# A nanobody against the helix and N-terminus of a UPF0235 protein

A glutamate juts from a helix near the C-terminus of UPF0235 protein DRP63_05390, from a Planctomycetota bacterium. That helix and the neighbouring N-terminal segment form the site our nanobody faces. Every structure here is predicted, and each verdict on binding is computed from those models rather than measured.

Target sequence: MVEIERTSDGAAIVPLLVRAGSRKTRVVGEKNGRLLVEVREKAEGERANNALIRLLAKTFRLPEDGVRIVNGLHSKRKRVLIRLAPTSVAEMLTDLIGQRE

Starting nanobody: QVQLVESGGGLVRPGGSLRLSCAASGSKYRFYSMGWYRQAPGKQRELVARIYGNVVTEYADSVKGRFTISRDNAKNAVYLQMNSLKPEDTAVYYCNAEQKLGGWISYWGQGTQVTVSS

The two are predicted to dock like this:
């Protein structure tokens, strides 16, 4: 399951697993406790990170400055800050990546 | 009528472990989320851990790495494994469940006492 963290100022941190160089840019689901995200851009330079930020900002309906990679800039395993209440992020992720009964 | 029943509380020494359980009765529908809150004397009720469907978990910073929330959808139950207990964990622990049925409906258990004696 995706374990979200709370910041002291009321934002959420989401653990990600990023697949760069994929056929599509999309949120896929959960893998090994991380939100699995695919981006088309290669894992070189800042292109994949910028695509990730744009995707997540769109997903959470935020401007891009509401999304920040706080750990793992050069790793497929990243921690990303989302400037929304953690409960709101949890609900949006639950609705997005498949709630079953 | 939905009823939440907590169990597994008690007295334990620092460094010990407890497992809390909460079973729901009176609902054939699966809850959107279930969680644990705690209230120590003279303090406000605070989130301990919450699980959303089978996909997202949330923990208070003070319990991260020591407590594990889990869920049994078949039993409509939620569990809290509490390891490395500290005197600061002493509180009444409350089970909470939420349903999304046209609007949010929240249910609370009566609470179970956890006491960690130094």
């Amino acid at each position: 399951m995706v374990e979200i963290e709370r910041t002291s100022d009321g934002a959420a941190i989401v653990p990600l697993l990023v697949r760069a160089g994929s056929r599509k840019t999309r949120v896929v689901g959960e893998k090994n406790g991380r939100l699995l995200v695919e981006v088309r851009e290669k894992a070189e330079g800042e292109r994949a990170n910028n695509a990730l930020i744009r995707l997540l900002a769109k997903t959470f309906r935020l401007p891009e400055d509401g999304v920040r990679i706080v750990n793992g800039l050069h790793s497929k395993r990243k921690r990303v800050l989302i400037r929304l209440a953690p409960t709101s992020v949890a609900e949006m992720l639950t609705d997005l990546i498949g709630q079953r009964e | 009528q939905v009823q939440l029943v907590e169990s597994g509380g008690g007295l334990v020494r620092p460094g010990g472990s407890l497992r809390l359980s909460c079973a729901a009765s009176g609902s054939k529908y699966r809850f959107y989320s279930m969680g644990w809150y705690r209230q120590a004397p003279g303090k406000q009720r605070e989130l301990v851990a919450r699980i959303y469907g089978n996909v997202v978990t949330e923990y208070a910073d003070s319990v991260k790495g020591r407590f594990t929330i889990s869920r049994d959808n078949a039993k409509n139950a939620v569990y809290l494994q509490m390891n490395s207990l500290k005197p600061e964990d002493t509180a009444v622990y409350y089970c909470n469940a939420e349903q999304k049925l046209g609007g949010w409906i929240s249910y609370w258990g009566q609470g179970t006492q956890v006491t960690v004696s130094s």

Numbering runs sequentially along each chain, not by an antibody scheme. The glutamate is the target's Glu91, which shares its helix with Ala90, Thr94 and Asp95. The binder meets this helix with Tyr32 of CDR1, Tyr52 of CDR2 and Lys100 of CDR3. Further along CDR2, Val55 and Thr57 pair through their backbones with the target's N-terminal segment.

All substitutions are in the binder, and each mutant is built on the running best and compared with it.

## The helix face and its flanks

With Tyr52→His + Val55→Leu, the modelled interface deteriorates sharply. Tyr52 had rested on the target's Ala90, Glu91 and Thr94, and Val55 on Thr94 and Ile97, but the mutant has no reliable pose. A smaller, more polar ring or a longer aliphatic side chain could each spoil that fit.

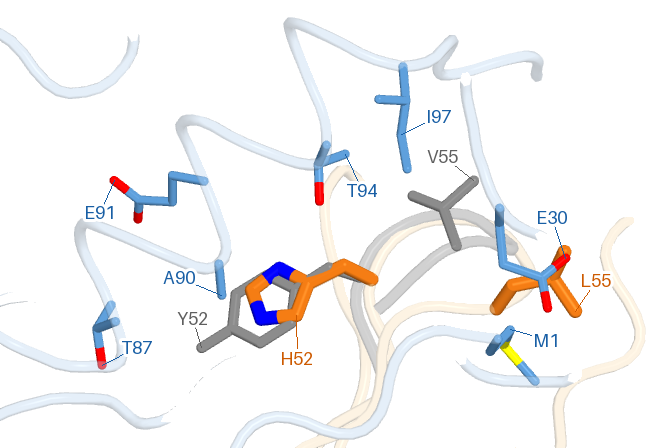
Tyr52→His + Val55→Leu laid onto the earlier pose near the target's Ala90, Glu91, Thr94 and Ile97, with old side chains gray, new ones orange and target residues blue. Only one of the repeated predictions is pictured each time, with dashes for its possible hydrogen bonds; the text counts only contacts that most of the models share.

Lys100→Arg improves the modelled interface and becomes the running best. The salt bridge to the target's Asp95 persists, while the binder's Arg30 loses a contact with the target's Glu101. Arginine's broad guanidinium group may simply meet the carboxylate better than lysine's amine.

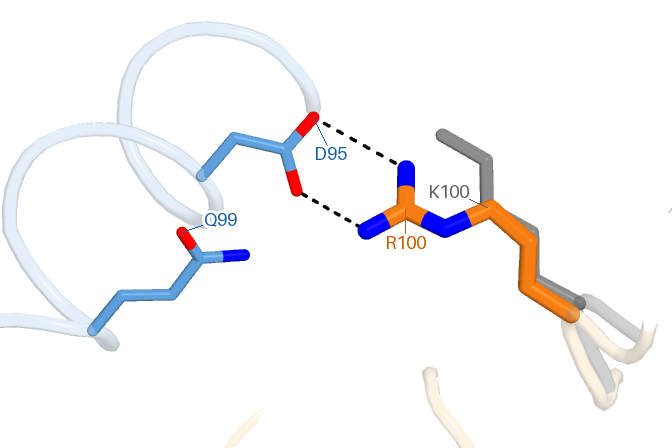
Lys100→Arg beside the target's Asp95 and Gln99.

Tyr52→Gln + Glu58→Asn brings a steep deterioration. It removes both the ring on the helix and Glu58's salt bridge to the target's Arg6. The complex is no longer placed with confidence, and the two losses cannot be separated.

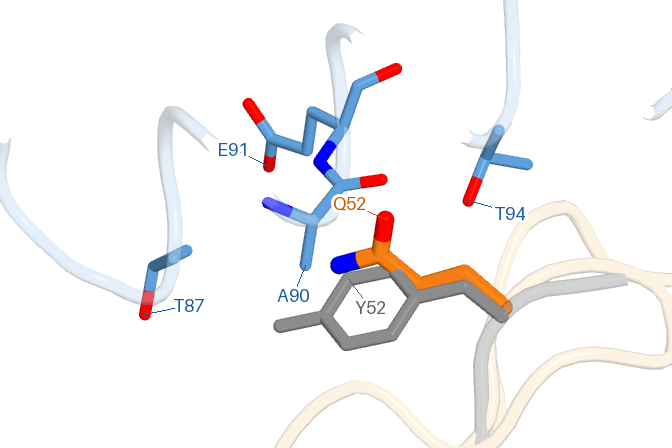
Tyr52→Gln laid onto the earlier pose by the target's Thr87, Ala90, Glu91 and Thr94.

Under Tyr59→Trp + Arg100→His, the interface again deteriorates badly, with no dependable pose. Tyr59 had lain against the target's Glu3, where tryptophan may be too bulky. Histidine, short and mostly neutral, is an unlikely replacement in the bridge to Asp95.

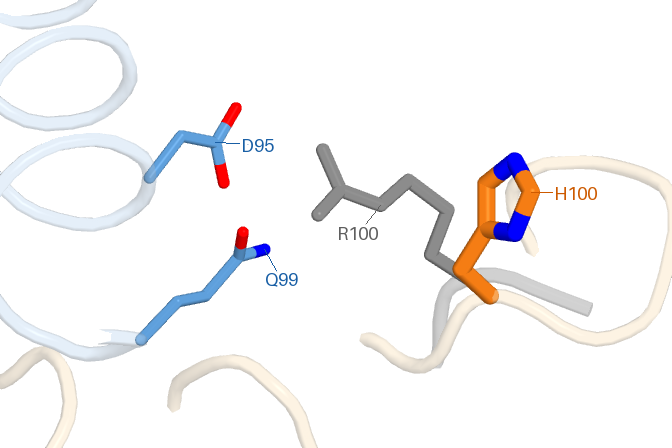
Arg100→His laid onto the earlier pose near the target's Asp95 and Gln99.

Tyr52→Phe alone makes the modelled interface deteriorate markedly, leaving the pose uncertain. Only a hydroxyl is removed, and tyrosine shows no hydrogen bond to the target, so its contacts with Ala90, Glu91 and Thr94 do not explain the result.

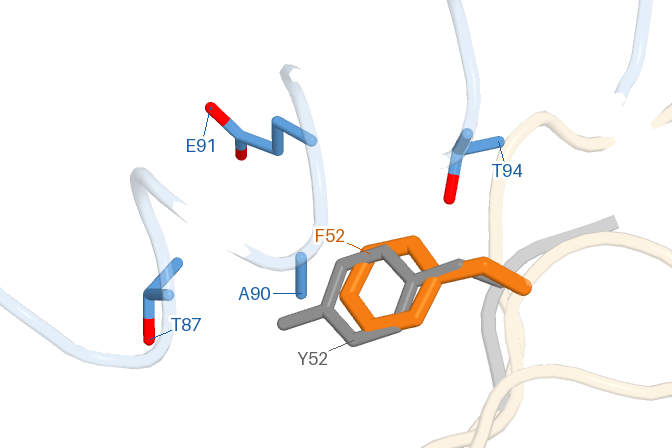
Tyr52→Phe laid onto the earlier pose against the target's Thr87, Ala90, Glu91 and Thr94.

For Tyr32→Pro + Tyr59→Val, the deterioration is also large, and no convincing complex emerges. Tyr32 had hydrogen-bonded to the target's Asp95 and the backbone of Glu91, which proline's side chain cannot do. Valine may also fall short of Glu3.

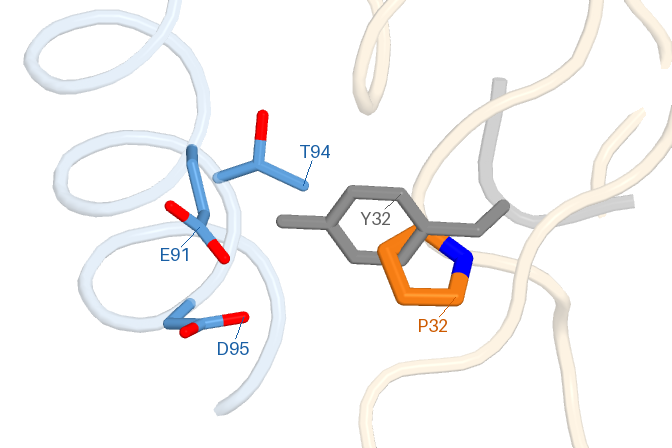
Tyr32→Pro by the target's Glu91, Thr94 and Asp95.

## Between the helix and the N-terminal segment

Val56→Ile + Glu58→Ile improves the modelled interface greatly, and both are carried forward. Ile56 keeps valine's contacts with the target's Ile4 and Ala90 and also reaches Leu93. Ile58 gives up the salt bridge, lying instead against Arg6, Pro86 and Thr87. Meanwhile the binder's Val55 shifts from the helix to the target's Glu30. Better nonpolar packing is the likely gain, though neither substitution can be credited alone.

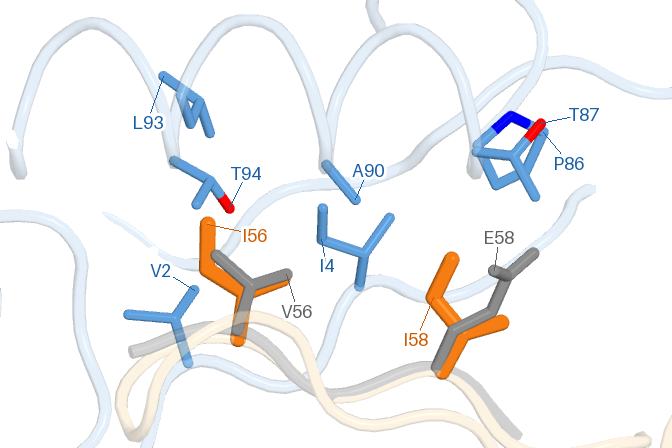
Val56→Ile + Glu58→Ile among the target's Ile4, Pro86, Thr87, Ala90 and Leu93.

## Around Glu91 and Asp95

The modelled interface deteriorates with Tyr32→Thr + Asn54→Val. Threonine makes no lasting contact where tyrosine had hydrogen-bonded to the target's Glu91 and Asp95. Position 54 only grazes the target before and after, so the lost reach at 32 is the likelier cause.

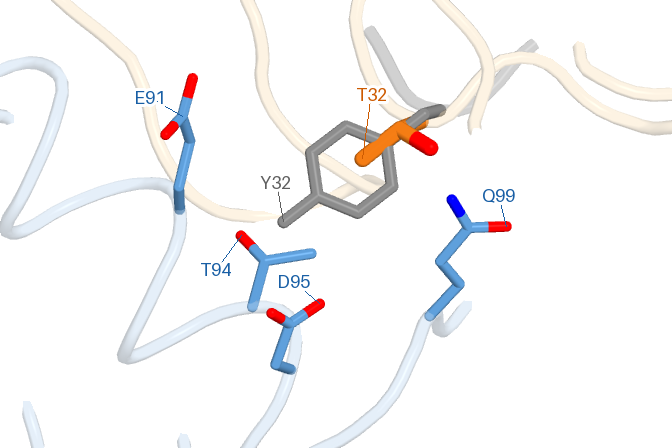
Tyr32→Thr opposite the target's Glu91, Thr94 and Asp95.

Tyr52→Phe + Trp104→Arg yields an improvement and becomes the running best. Trp104 had no stable contact, whereas Arg104 forms a salt bridge with the target's Glu91, which the binder's Arg100 now engages too. Phe52 keeps tyrosine's contacts and adds Thr87. Since phenylalanine alone fared poorly, the new charge is a tempting explanation, but positions 56 and 58 have also changed since then.

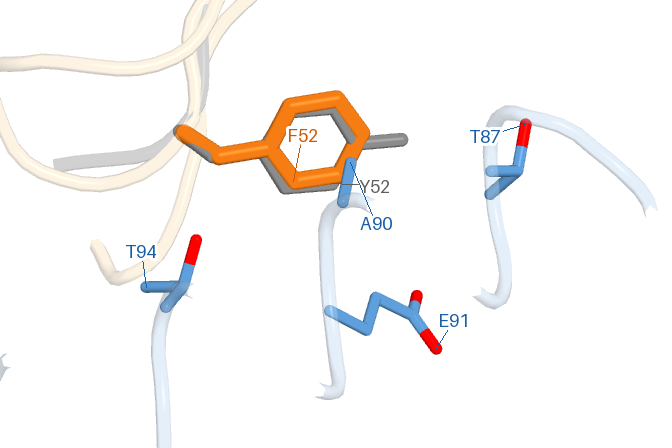
Tyr52→Phe over the target's Thr87, Ala90, Glu91 and Thr94.

## Along the N-terminal segment

Ile56→Arg + Thr57→Val causes a severe deterioration, with no trustworthy pose. Arginine would put a charge among the target's Ile4, Ala90 and Leu93, a plausible reason. Valine could in principle retain Thr57's backbone bonds to Val2 and Ile4.

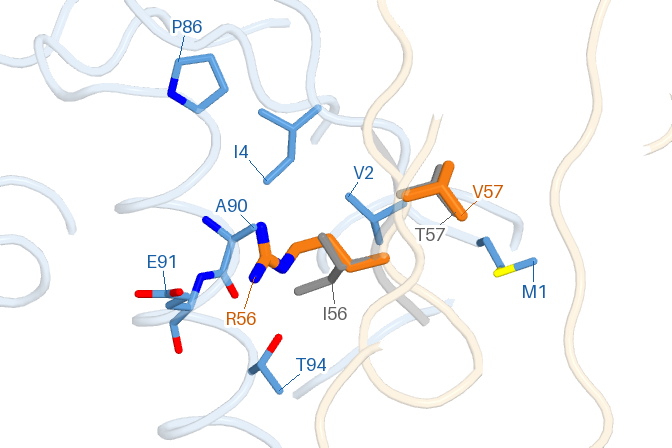
Ile56→Arg + Thr57→Val laid onto the earlier pose near the target's Val2, Ile4 and Ala90.

With Thr57→Lys + Ile58→Phe, the modelled interface deteriorates. Lys57 keeps the backbone pairing and adds contact with the target's Glu3, while Phe58 touches Arg6 as well as Pro86, now isoleucine's only partner. The binder's framework Lys64 loses its salt bridge to Glu3, perhaps through competition from the new lysine.

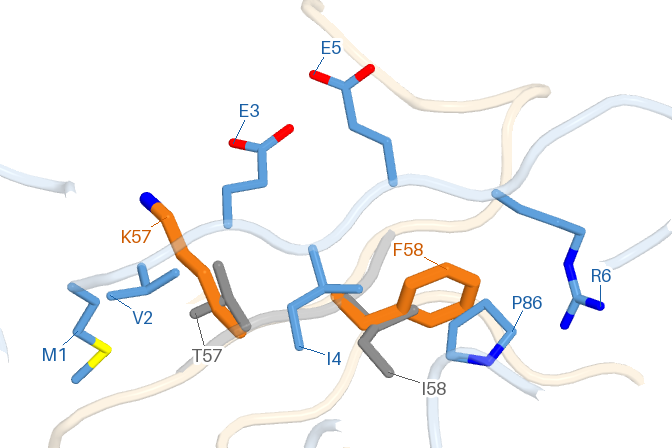
Thr57→Lys + Ile58→Phe alongside the target's Met1, Glu3, Arg6 and Pro86.

Ile56→Leu + Thr57→Tyr likewise leads to deterioration. Leu56 adds contacts with the target's Val2 and Thr94, and Tyr57 spreads over Val2 and Glu3, while the binder's Lys64 stops leaning on Glu5. Broader contact evidently need not mean a better fit, and the cause is unclear.

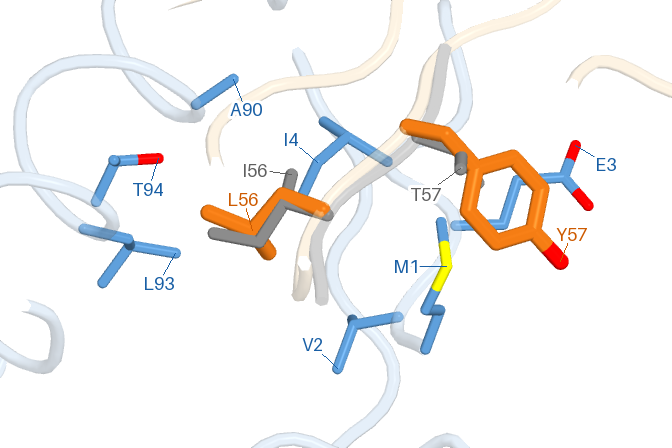
Ile56→Leu + Thr57→Tyr by the target's Val2, Glu3, Ile4, Leu93 and Thr94.

Ile51→Val leaves the modelled interface essentially unchanged, so the running best keeps isoleucine. Both residues touch the target's Met1, suggesting that the extra carbon matters little. The Lys64 bridge to the target's Glu3 disappears here too, so its loss need not be costly.

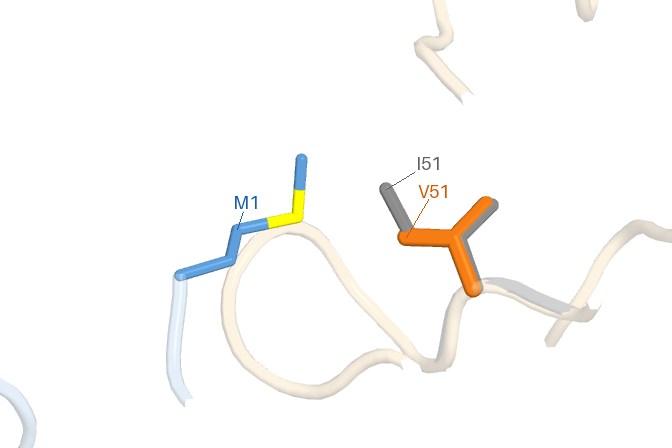
Ile51→Val next to the target's Met1.

## CDR2 and its neighbours across the site

Phe52→Arg makes the interface deteriorate heavily, and the model finds no secure placement. Although the target's Glu91 is close, the ring had covered Thr87, Ala90 and Thr94 as well, a surface that probably suits a flat, uncharged group.

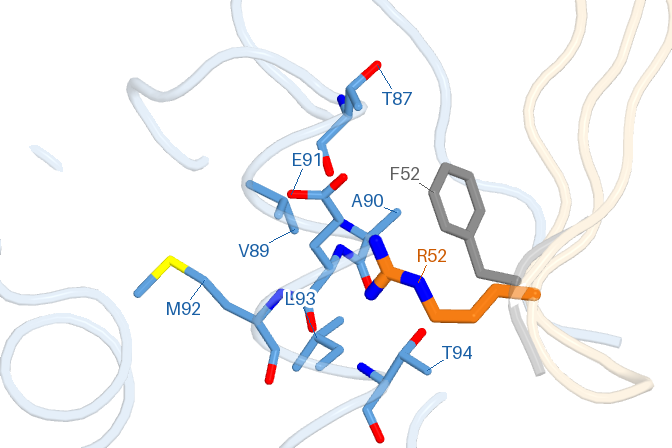
Phe52→Arg laid onto the earlier pose by the target's Thr87, Ala90, Glu91 and Thr94.

After Tyr32→Ile + Phe52→Ser, the modelled interface deteriorates. Ile32 merely brushes the helix, without tyrosine's hydrogen bonds. Ser52 hydrogen-bonds to the target's Thr94 and the backbone of Ala90, but that apparently cannot make up for losing both rings.

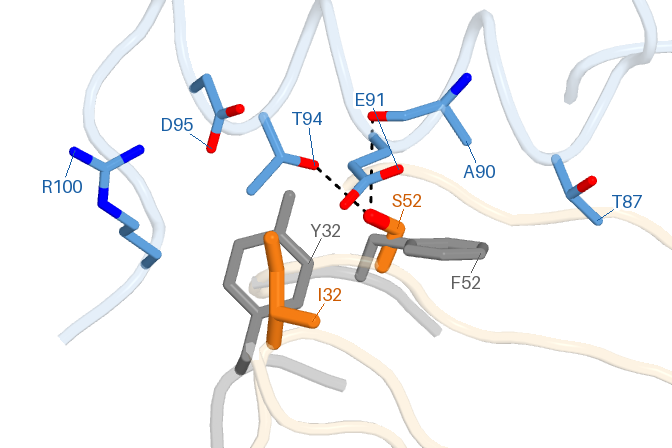
Tyr32→Ile + Phe52→Ser facing the target's Ala90, Glu91, Thr94 and Asp95.

Gly53→Leu + Ile58→His produces a large deterioration and an unresolved pose. Gly53 had just skimmed the target's Thr94, where leucine may lack room, and histidine brings polarity to the contact with Pro86. Either could be responsible.

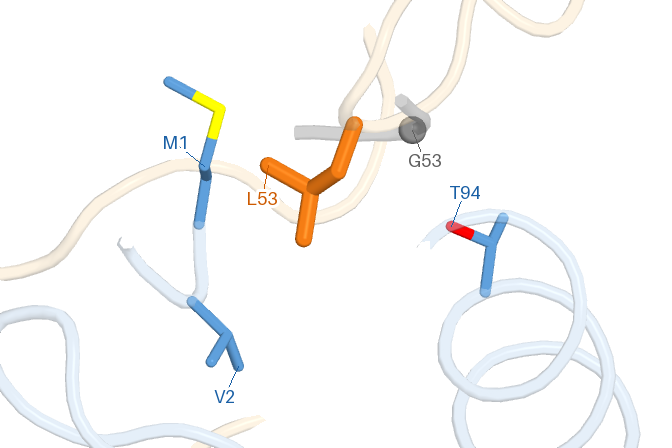
Gly53→Leu near the target's Met1, Val2 and Thr94.

The interface deteriorates with Phe52→Met + Thr57→Lys. Met52 retains the target's Ala90 and Glu91 but loses Thr87 and Thr94, while Lys57 again reaches Glu3. The binder's Tyr32 also loses its hydrogen bonds, hinting that the ring at 52 helps seat the helix.

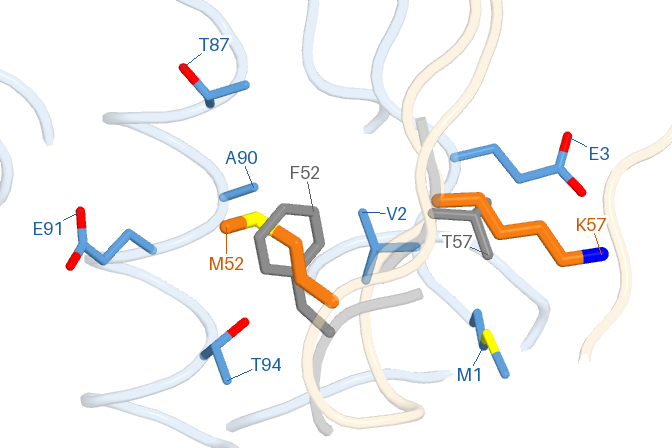
Phe52→Met + Thr57→Lys with the target's Met1, Glu3, Ala90 and Glu91.

Thr57→Trp + Arg104→His makes the modelled interface deteriorate substantially. Trp57 preserves the backbone pairing and the contact with the target's Met1, but His104 makes no lasting contact in place of the bridge to Glu91. That loss is a likely contributor, though tryptophan's bulk may matter too.

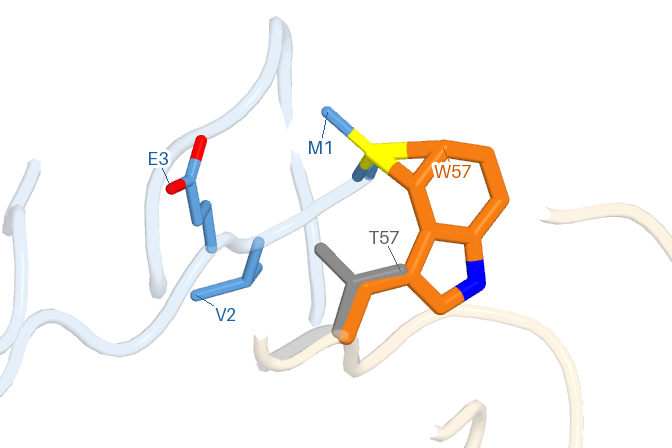
Thr57→Trp beside the target's Met1, Val2 and Glu3.

## The whole interface

The best design overall carries Tyr52→Phe + Val56→Ile + Glu58→Ile + Lys100→Arg + Trp104→Arg. Its modelled interface is confidently placed and greatly improved over the start, although the binder's Glu98 sits near the like charge of the target's Glu91.

Final nanobody: QVQLVESGGGLVRPGGSLRLSCAASGSKYRFYSMGWYRQAPGKQRELVARIFGNVITIYADSVKGRFTISRDNAKNAVYLQMNSLKPEDTAVYYCNAEQRLGGRISYWGQGTQVTVSS

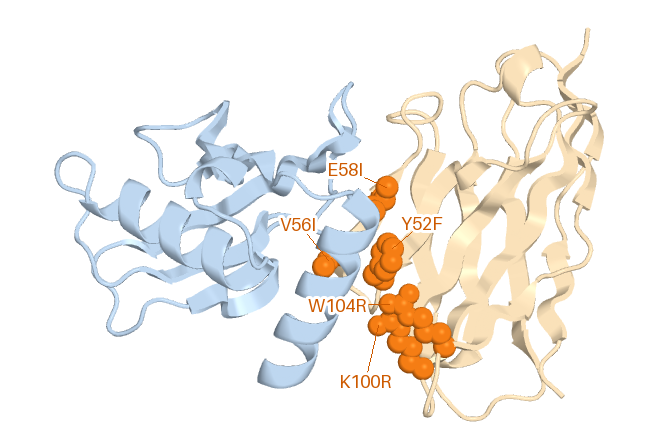
The final complex, with the target pale blue, the binder pale orange and side chains that differ from the start as orange spheres.

At the target's acidic Glu91 and Asp95, the predictions favor long, positively charged side chains, with arginine at binder positions 100 and 104, and the hydrogen bonds of Tyr32. They favor an aromatic ring at 52 over Ala90 and Thr94, with phenylalanine succeeding only alongside other changes. Isoleucines at 56 and 58 suit the nonpolar surface of the target's Ile4, Pro86, Ala90 and Leu93. Along the N-terminal segment, the best models keep backbone pairing through Val55 and a compact Thr57, while position 51 accepts isoleucine or valine.

The predictions disfavor arginine at 52 and, on the weaker evidence of paired substitutions, charge at 56, bulk at 53 or 57, histidine in place of either CDR3 arginine, and removal of the ring at 32 or 52.